Minibinder design against NHP2-like protein 1

Target, NHP2-like protein 1: MTEPEVNPKAYPLADATLTKTILDLVQQASNYKQLRKGANEATKTLNRGISEFIVMAADAEPLEIILHLPLLCEDKNVPYVFVRSKQALGRACGVSRPVIATSVTIKEGSQLKPQIQSVQMAIERLLV

Starting minibinder, 91 residues: DDYEKIKKVFDIFKEFSTNPEFYEFLKERFDPEIYADINKLVAYVHDKENGYIEEEEEEEDYREFRKLVKELQKRVDEKKDLKEIVEEILQ

Folding the sequences together gives this model.
Amino acid sequence: MTEPEVNPKAYPLADATLTKTILDLVQQASNYKQLRKGANEATKTLNRGISEFIVMAADAEPLEIILHLPLLCEDKNVPYVFVRSKQALGRACGVSRPVIATSVTIKEGSQLKPQIQSVQMAIERLLV
Amino acid sequence: DDYEKIKKVFDIFKEFSTNPEFYEFLKERFDPEIYADINKLVAYVHDKENGYIEEEEEEEDYREFRKLVKELQKRVDEKKDLKEIVEEILQ
Repeated sequence: MTEPEVNPKAYPLADATLTKTILDLVQQASNYKQLRKGANEATKTLNRGISEFIVMAADAEPLEIILHLPLLCEDKNVPYVFVRSKQALGRACGVSRPVIATSVTIKEGSQLKPQIQSVQMAIERLLV
Repeated sequence: DDYEKIKKVFDIFKEFSTNPEFYEFLKERFDPEIYADINKLVAYVHDKENGYIEEEEEEEDYREFRKLVKELQKRVDEKKDLKEIVEEILQ
């Protein structure tokens, strides 16, 4: 299996198993209208306090346009994680274009809450 | 047009996105706040070009974009050596 070199600033990076779980949840979040796509859109959800967690792509070009998100997530106490591929993240979001950042948003009464909480805990274990 | 200028900056950043010397050069020439503001503008253009901005938020987002561009231009104009560097990036 050949994996591309990952920018070390893309921390934390989800392993293959966690990535699959995250992308499945992102797809479900899109279907439940609990997803915002884009670096600027993710920033807005964090500033508004409506983000459950942030997923970023480690192969964003340039990566620098999303590197403020980890800092903002730490300020807002929101879990964040990188996956390897913007193409895979885009497919999970249901679009044909690459997606470099997403925000899974808070929705009261969401049926996704147990899955969101599981992913949040998994991400927090990476950050420790 | 400010939008088209920042789109050119995005294209330049994308072309050199794997070159660490390019980003270290920018960090050495730009105030950290200027560098951060440039990246915010580029992120907005990226989202706009990909159609991610919600329709009801488009006017407000564009207004904030224009405000940030004007503030960045003022700070760059006050530092002539930085002005030359920004113009080179925006070509």

The site spanned two target helices and nearby loops. One helix carried A39, N40, E41 and the basic K44 and R48; the other carried E64, H68 and the hydrophobic I65, L71 and L72. Target loops supplied K9, P62, R97 and I100.

All structures and binding effects here were computed, so they are plausible estimates rather than measurements. Each candidate was made from, and compared with, the reference, meaning the best binder up to that point.

1. Introducing Y23H+A43P+H46Q+D47E gave a decline in predicted binding. In the starting binder, D47 hydrogen-bonded to the backbone of target A39, N40 and E41, and H46 lay against target I65 and I100. The candidate could not be placed reliably. Proline may have distorted binder helix 3, or the longer glutamate may have fitted that backbone poorly.

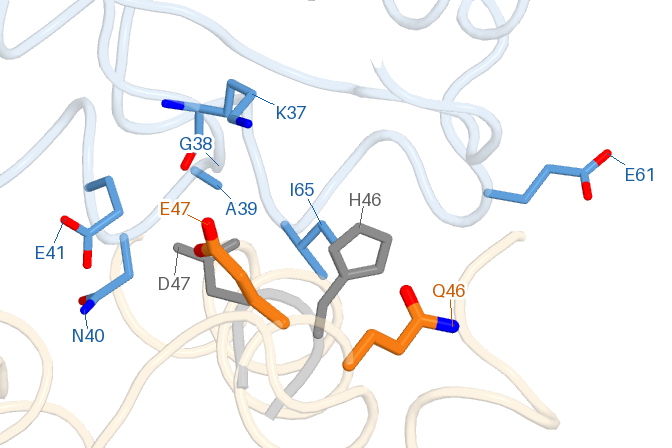
D47E and H46Q overlaid on the reference pose near target A39, N40, E41 and I65, with old side chains gray, new ones orange and target residues blue. Only one of the repeated predictions is pictured each time, with dashes for its possible hydrogen bonds; only those that persist from model to model count as bonds in the text.

2. When K14E+Y35H+H46S went into the binder, predicted affinity fell. No dependable complex emerged. Serine was probably too small to replace H46 against target I65 and I100, and K14E put an acid where lysine had grazed the target's acidic E61.

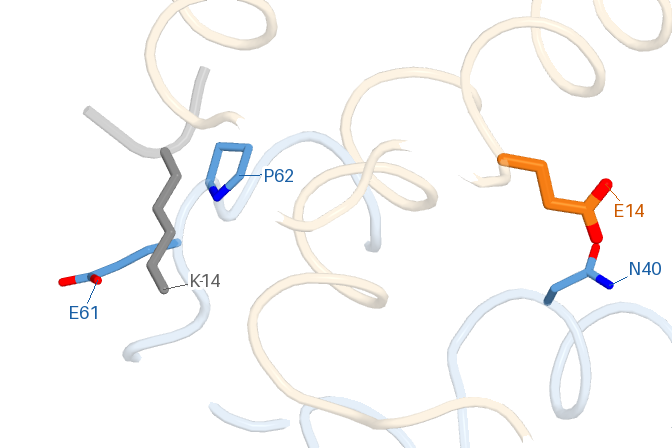
K14E overlaid on the reference pose, with target E61 and P62.

3. The sequence containing Y23H+K40G+H46Y+E57D was predicted to bind more tightly. The binder shifted: H23 met target E64 and I65, and Y46 offered target I65 and I100 a larger ring. Binder E24 gained a salt bridge to target K9, and binder Y35 reached target H68. E57D gave up salt bridges to target R36, K44 and R48, but also a close approach to the like-charged target E41. No substitution could be credited alone, and all were carried into the new reference.

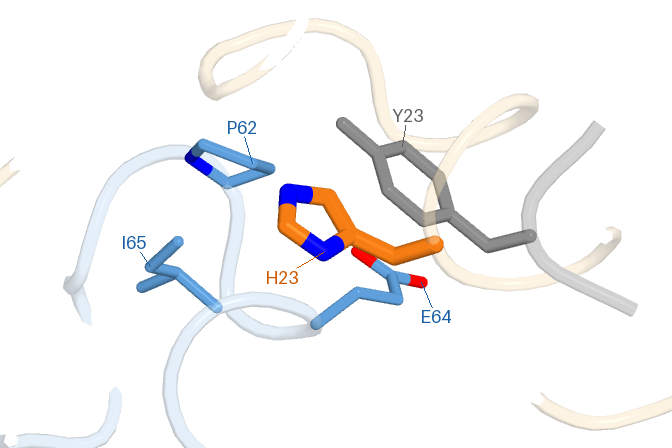
Y23H with target P62, E64 and I65, the old binder overlaid on the new pose.

4. With E24D+Y35V included, the binder was expected to underperform the reference. Its placement was uncertain. The shorter aspartate may have missed the salt bridge to target K9, while valine lacked the reach of the tyrosine that had covered target H68 and L71.

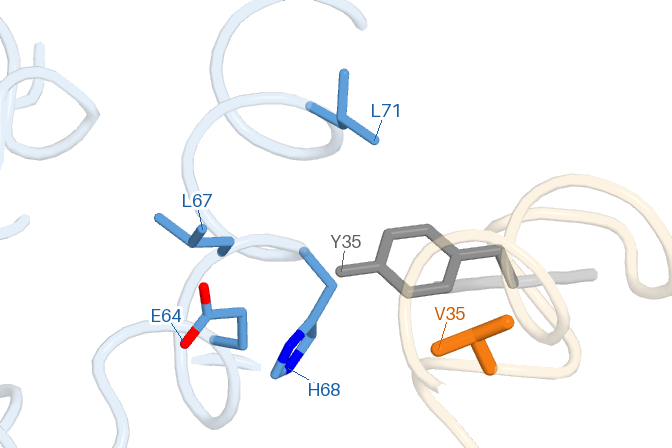
Y35V overlaid on the reference pose, with target H68 and L71.

5. With the reference as the baseline, N19E+N39H+A43L+Y52F lowered predicted affinity. Binder N39 had hydrogen-bonded to target H68 and the target E64 backbone, while binder A43 and Y52 had rested on target I65 and R97, respectively. The new contacts were unresolved, but larger side chains at binder 39 and 43 may have crowded the interface.

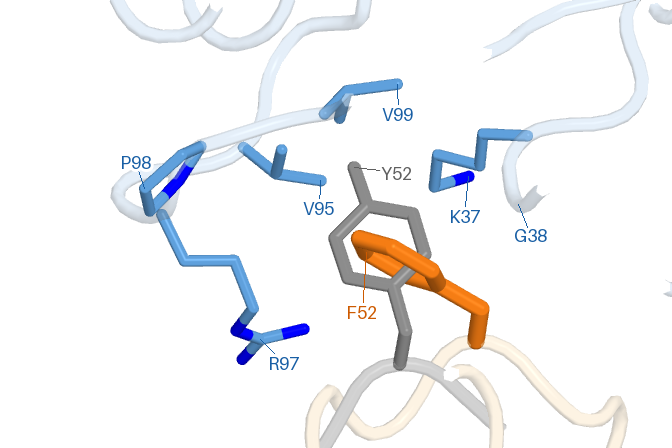
Y52F with target G38, R97 and P98.

6. For S17A+A43Q+Y44E+Y52F, the direction of predicted binding was sharply downward. No clear binding mode remained. Glutamine put a longer, polar group where alanine had met target I65, and Y44E replaced a ring lying on target N40 with an acid. Either could have been costly, as could removing the hydroxyl of binder Y52.

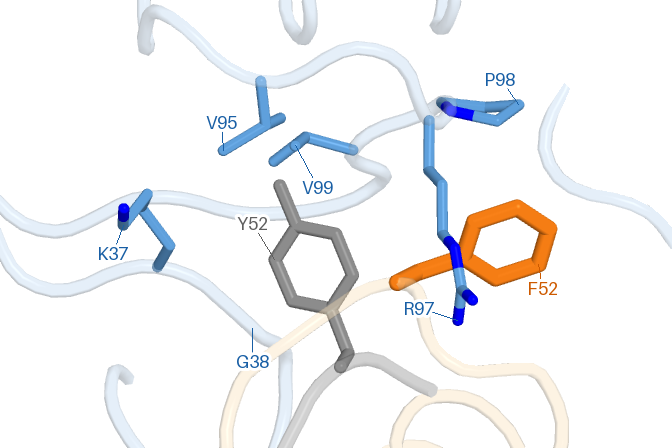
Y52F overlaid on the reference pose, with target R97 and P98.

7. Introducing P20V+H23Y+Y52E brought a steep decline in modelled binding. The original residues had contacted target P62, the target E64 and I65 pair, and target R97, respectively. Glutamate might seem a natural partner for arginine, but it lacks the flat face that tyrosine offers. Without a trustworthy complex, this remained only a possible cause.

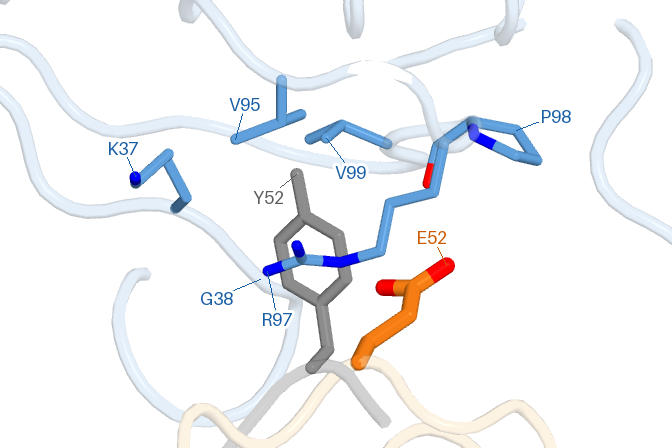
Y52E with target K37, R97 and P98.

8. When A36R+A43V+Y44D+Y46L went in, predicted affinity fell heavily. The binder had no well-defined position. Alanines facing target L72 and I65 had grown, while rings against target N40, I65 and I100 had gone, suggesting crowding in some places and lost packing in others.

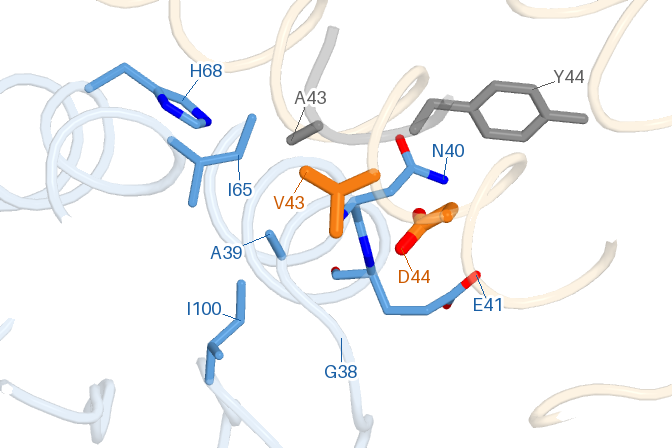
A43V and Y44D overlaid on the reference pose, with target N40, E41 and I65.

9. The sequence containing N39G+E64D was predicted to bind far more tightly. Glycine gave up the hydrogen bonds of binder N39 and only brushed target H68. The acid at binder 64 moved its light contact from target K44 to R48, and binder I53 and D61 gained packing and a hydrogen bond, respectively, with target N40. Removing the asparagine side chain may have let helix 3 settle better, although neither substitution was tested alone. This became the reference.

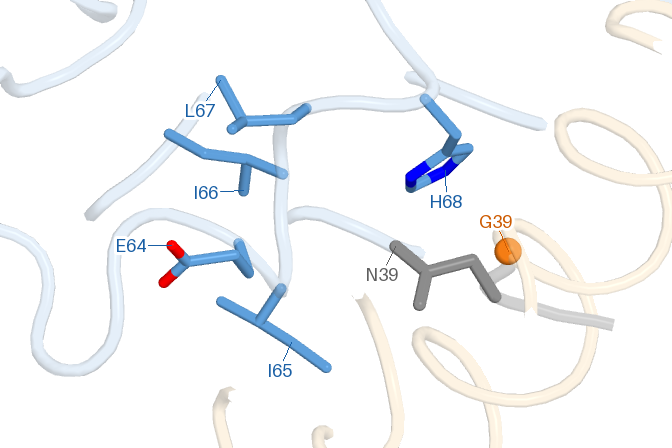
N39G with target E64, I65 and H68.

10. With E15K+Y52L+I85A included, the binder was expected to fall far short of the reference. L52 only skimmed target R97 and P98, where tyrosine had rested against that arginine. Binder positions 15 and 85 had no lasting target contact, and some packing was gained elsewhere, so the contacts explained the loss only partly. I85A may have weakened the binder's own fold.

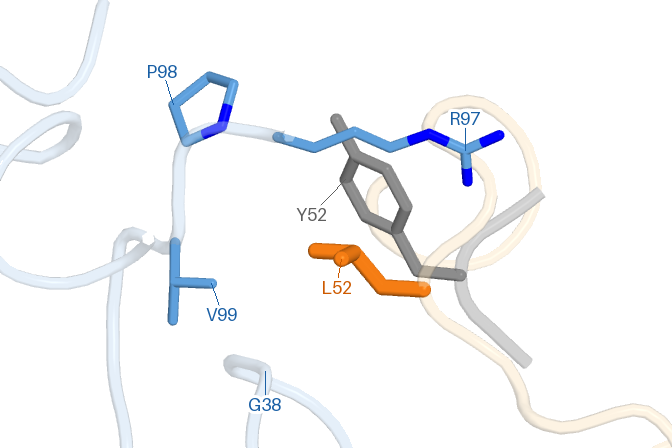
Y52L with target R97 and P98.

11. Relative to the reference, K7E+P20V+D61S kept predicted affinity near baseline. V20 sat more fully on target P62 and E64, and binder position 7 stayed out of the interface. D61S exchanged a salt bridge to target K44 for a hydrogen bond and removed a like charge near target E41. New salt bridges from binder E60 and D64 to target K44 and R48 may have compensated. The substitutions were not kept.

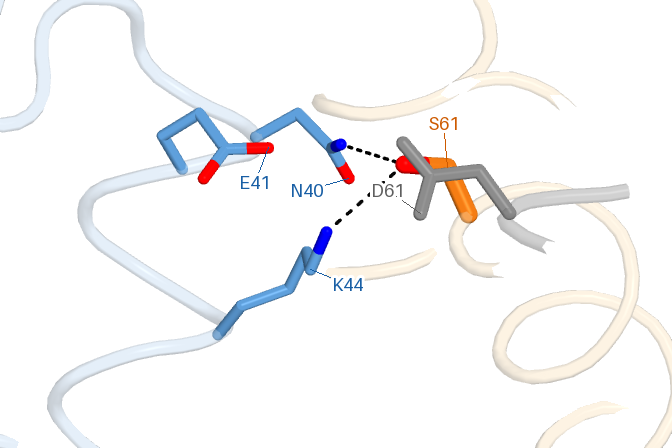
D61S with target N40, E41 and K44.

12. For G39S+Y44H+D47G+I53M, predicted binding moved steeply downward. Binder Y44, D47 and I53 had all pressed on target N40, with the aspartate also hydrogen-bonding to the backbone of target A39 and N40. The candidate found no convincing placement. Losing that carboxylate was a plausible cause, though added bulk at binder 39 could also have mattered.

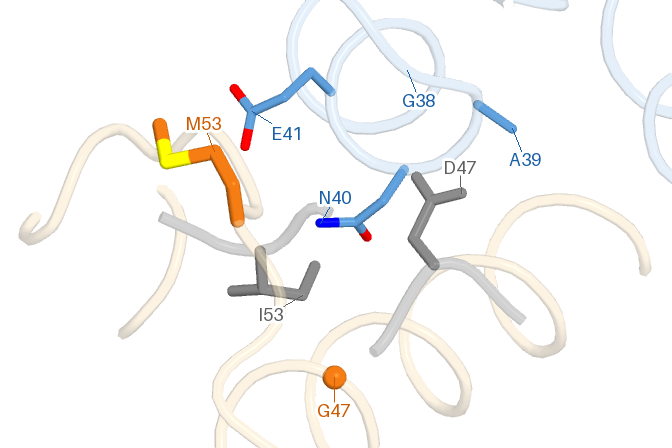
I53M and D47G overlaid on the reference pose, with target A39 and N40.

13. Introducing S17M+D61S produced a large decline in predicted binding. S61 hydrogen-bonded to target N40 and K44, as in the roughly neutral candidate 11, making S17M the likelier cause. Serine had lightly touched target P62 and I65; the longer methionine grazed target E64 instead, and binder H23 lost its packing on target I65.

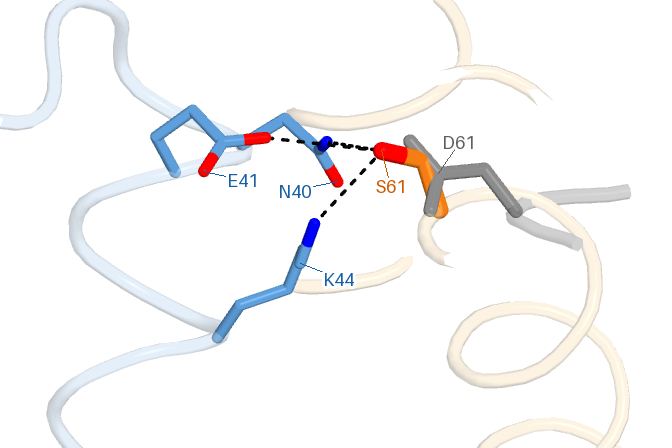
D61S beside target N40, E41 and K44.

14. When S17Y+Y35M+A36L went into the binder, computed affinity dropped sharply. Its position on the target was unresolved. Binder S17 had been near target P62 and I65, and binder Y35 and A36 had lain on target L71 and L72. Methionine and leucine suited that leucine pair chemically, so shape or added bulk, including at binder 17, was the likelier problem.

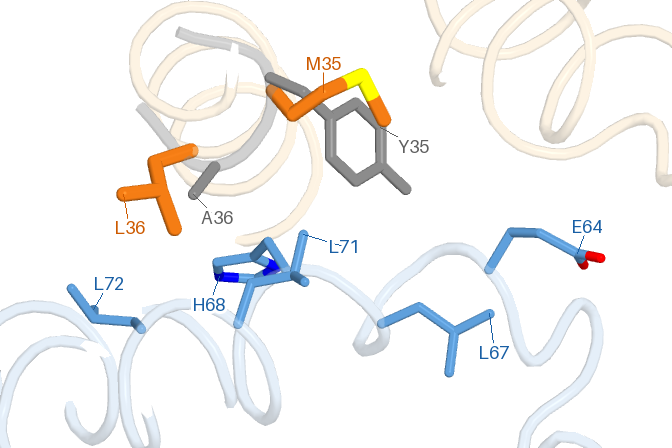
A36L and Y35M with target H68, L71 and L72.

15. The sequence containing T18Y+P20V+P32D was predicted to bind more tightly. Y18 kept the contact with target P62 and extended to target I65, plausibly burying more hydrophobic surface. V20 and D32 settled against target E64 and L71, respectively. The binder's G39 backbone gained a hydrogen bond to target H68, and binder V42 met target I65. The substitutions were carried forward together as the reference.

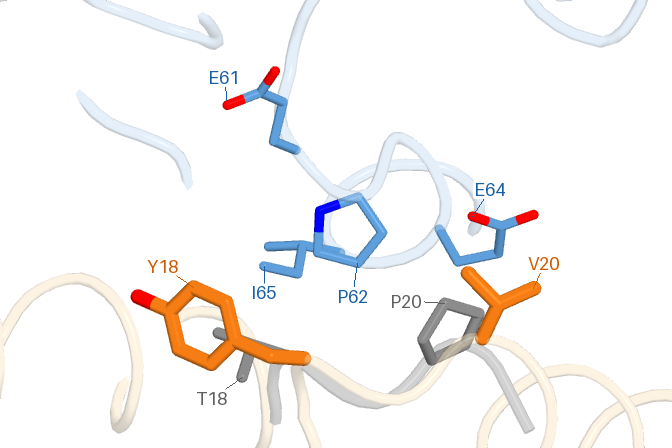
T18Y and P20V with target P62, E64 and I65.

16. With A36V+D57I included, the binder was expected to trail the reference by a wide margin. No reliable complex was obtained, although D57I removed an acid near target E41. Branched valine may not have fitted where alanine met target L72, or isoleucine may have suited the charged surroundings poorly.

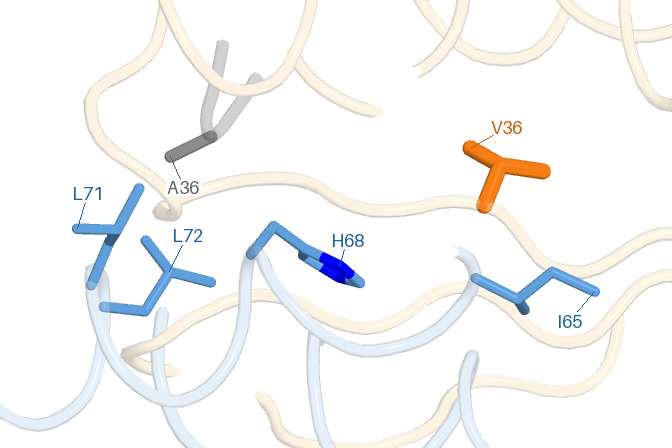
A36V overlaid on the reference pose, with target H68, L71 and L72.

17. Against the reference, D32Y+A36N greatly lowered predicted affinity. Both substitutions enlarged residues that had contacted target L71 and L72, and asparagine brought a polar amide to a hydrophobic surface. Crowding was plausible, but the new contacts could not be established.

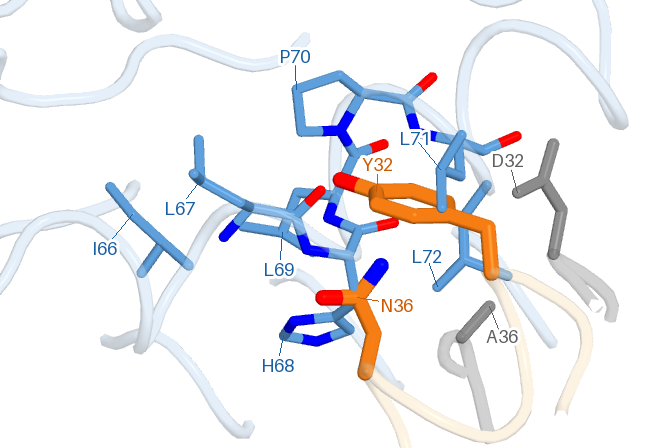
D32Y and A36N overlaid on the reference pose, with target L71 and L72.

18. For K27E+Y35V+A36S+D61G, the predicted direction of binding was strongly downward. The binder lacked a settled placement. Y35V and A36S probably weakened hydrophobic contact with target L71 and L72, while D61G removed the side chain that had bonded to target N40 and K44 and may have loosened binder helix 4.

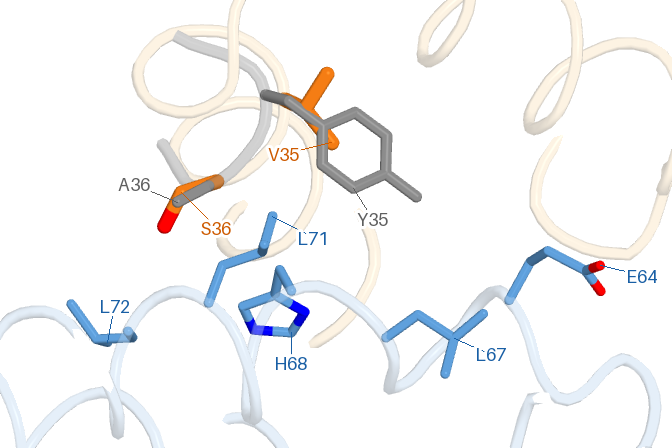
Y35V and A36S with target H68, L71 and L72.

The best design overall was candidate 15, predicted to bind far better than the start. It carried T18Y+P20V+Y23H+P32D+N39G+K40G+H46Y+E57D+E64D.

Final sequence: DDYEKIKKVFDIFKEFSYNVEFHEFLKERFDDEIYADIGGLVAYVYDKENGYIEEEDEEEDYRDFRKLVKELQKRVDEKKDLKEIVEEILQ

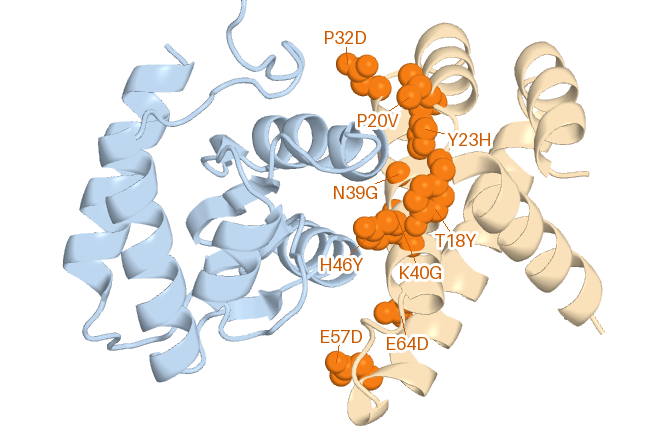
The final complex, with the target pale blue, the binder pale orange and side chains that differ from the start as orange spheres.

The predictions favored a binder whose helix 3 presented small residues to the target: A36, G39 and A43, facing target L72, H68 and A39. Tyrosines surrounded them, with binder Y18 on target P62 and I65, Y35 on target L71, Y44 on target N40, Y46 on target I65 and I100, and Y52 on target R97. Binder acids served the polar regions: D47 at the target A39 and N40 backbone, E24 at target K9, D61 at target N40 and K44, and E60 and D64 at target R48.

The predictions disfavored candidates that enlarged binder positions 17 or 43, or replaced binder Y35, A36, Y44, D47 or Y52. Because substitutions always came in groups, these preferences were inferred. Taken together, they pointed to small side chains where the helices meet, aromatic rings around them and acids facing the target's basic residues.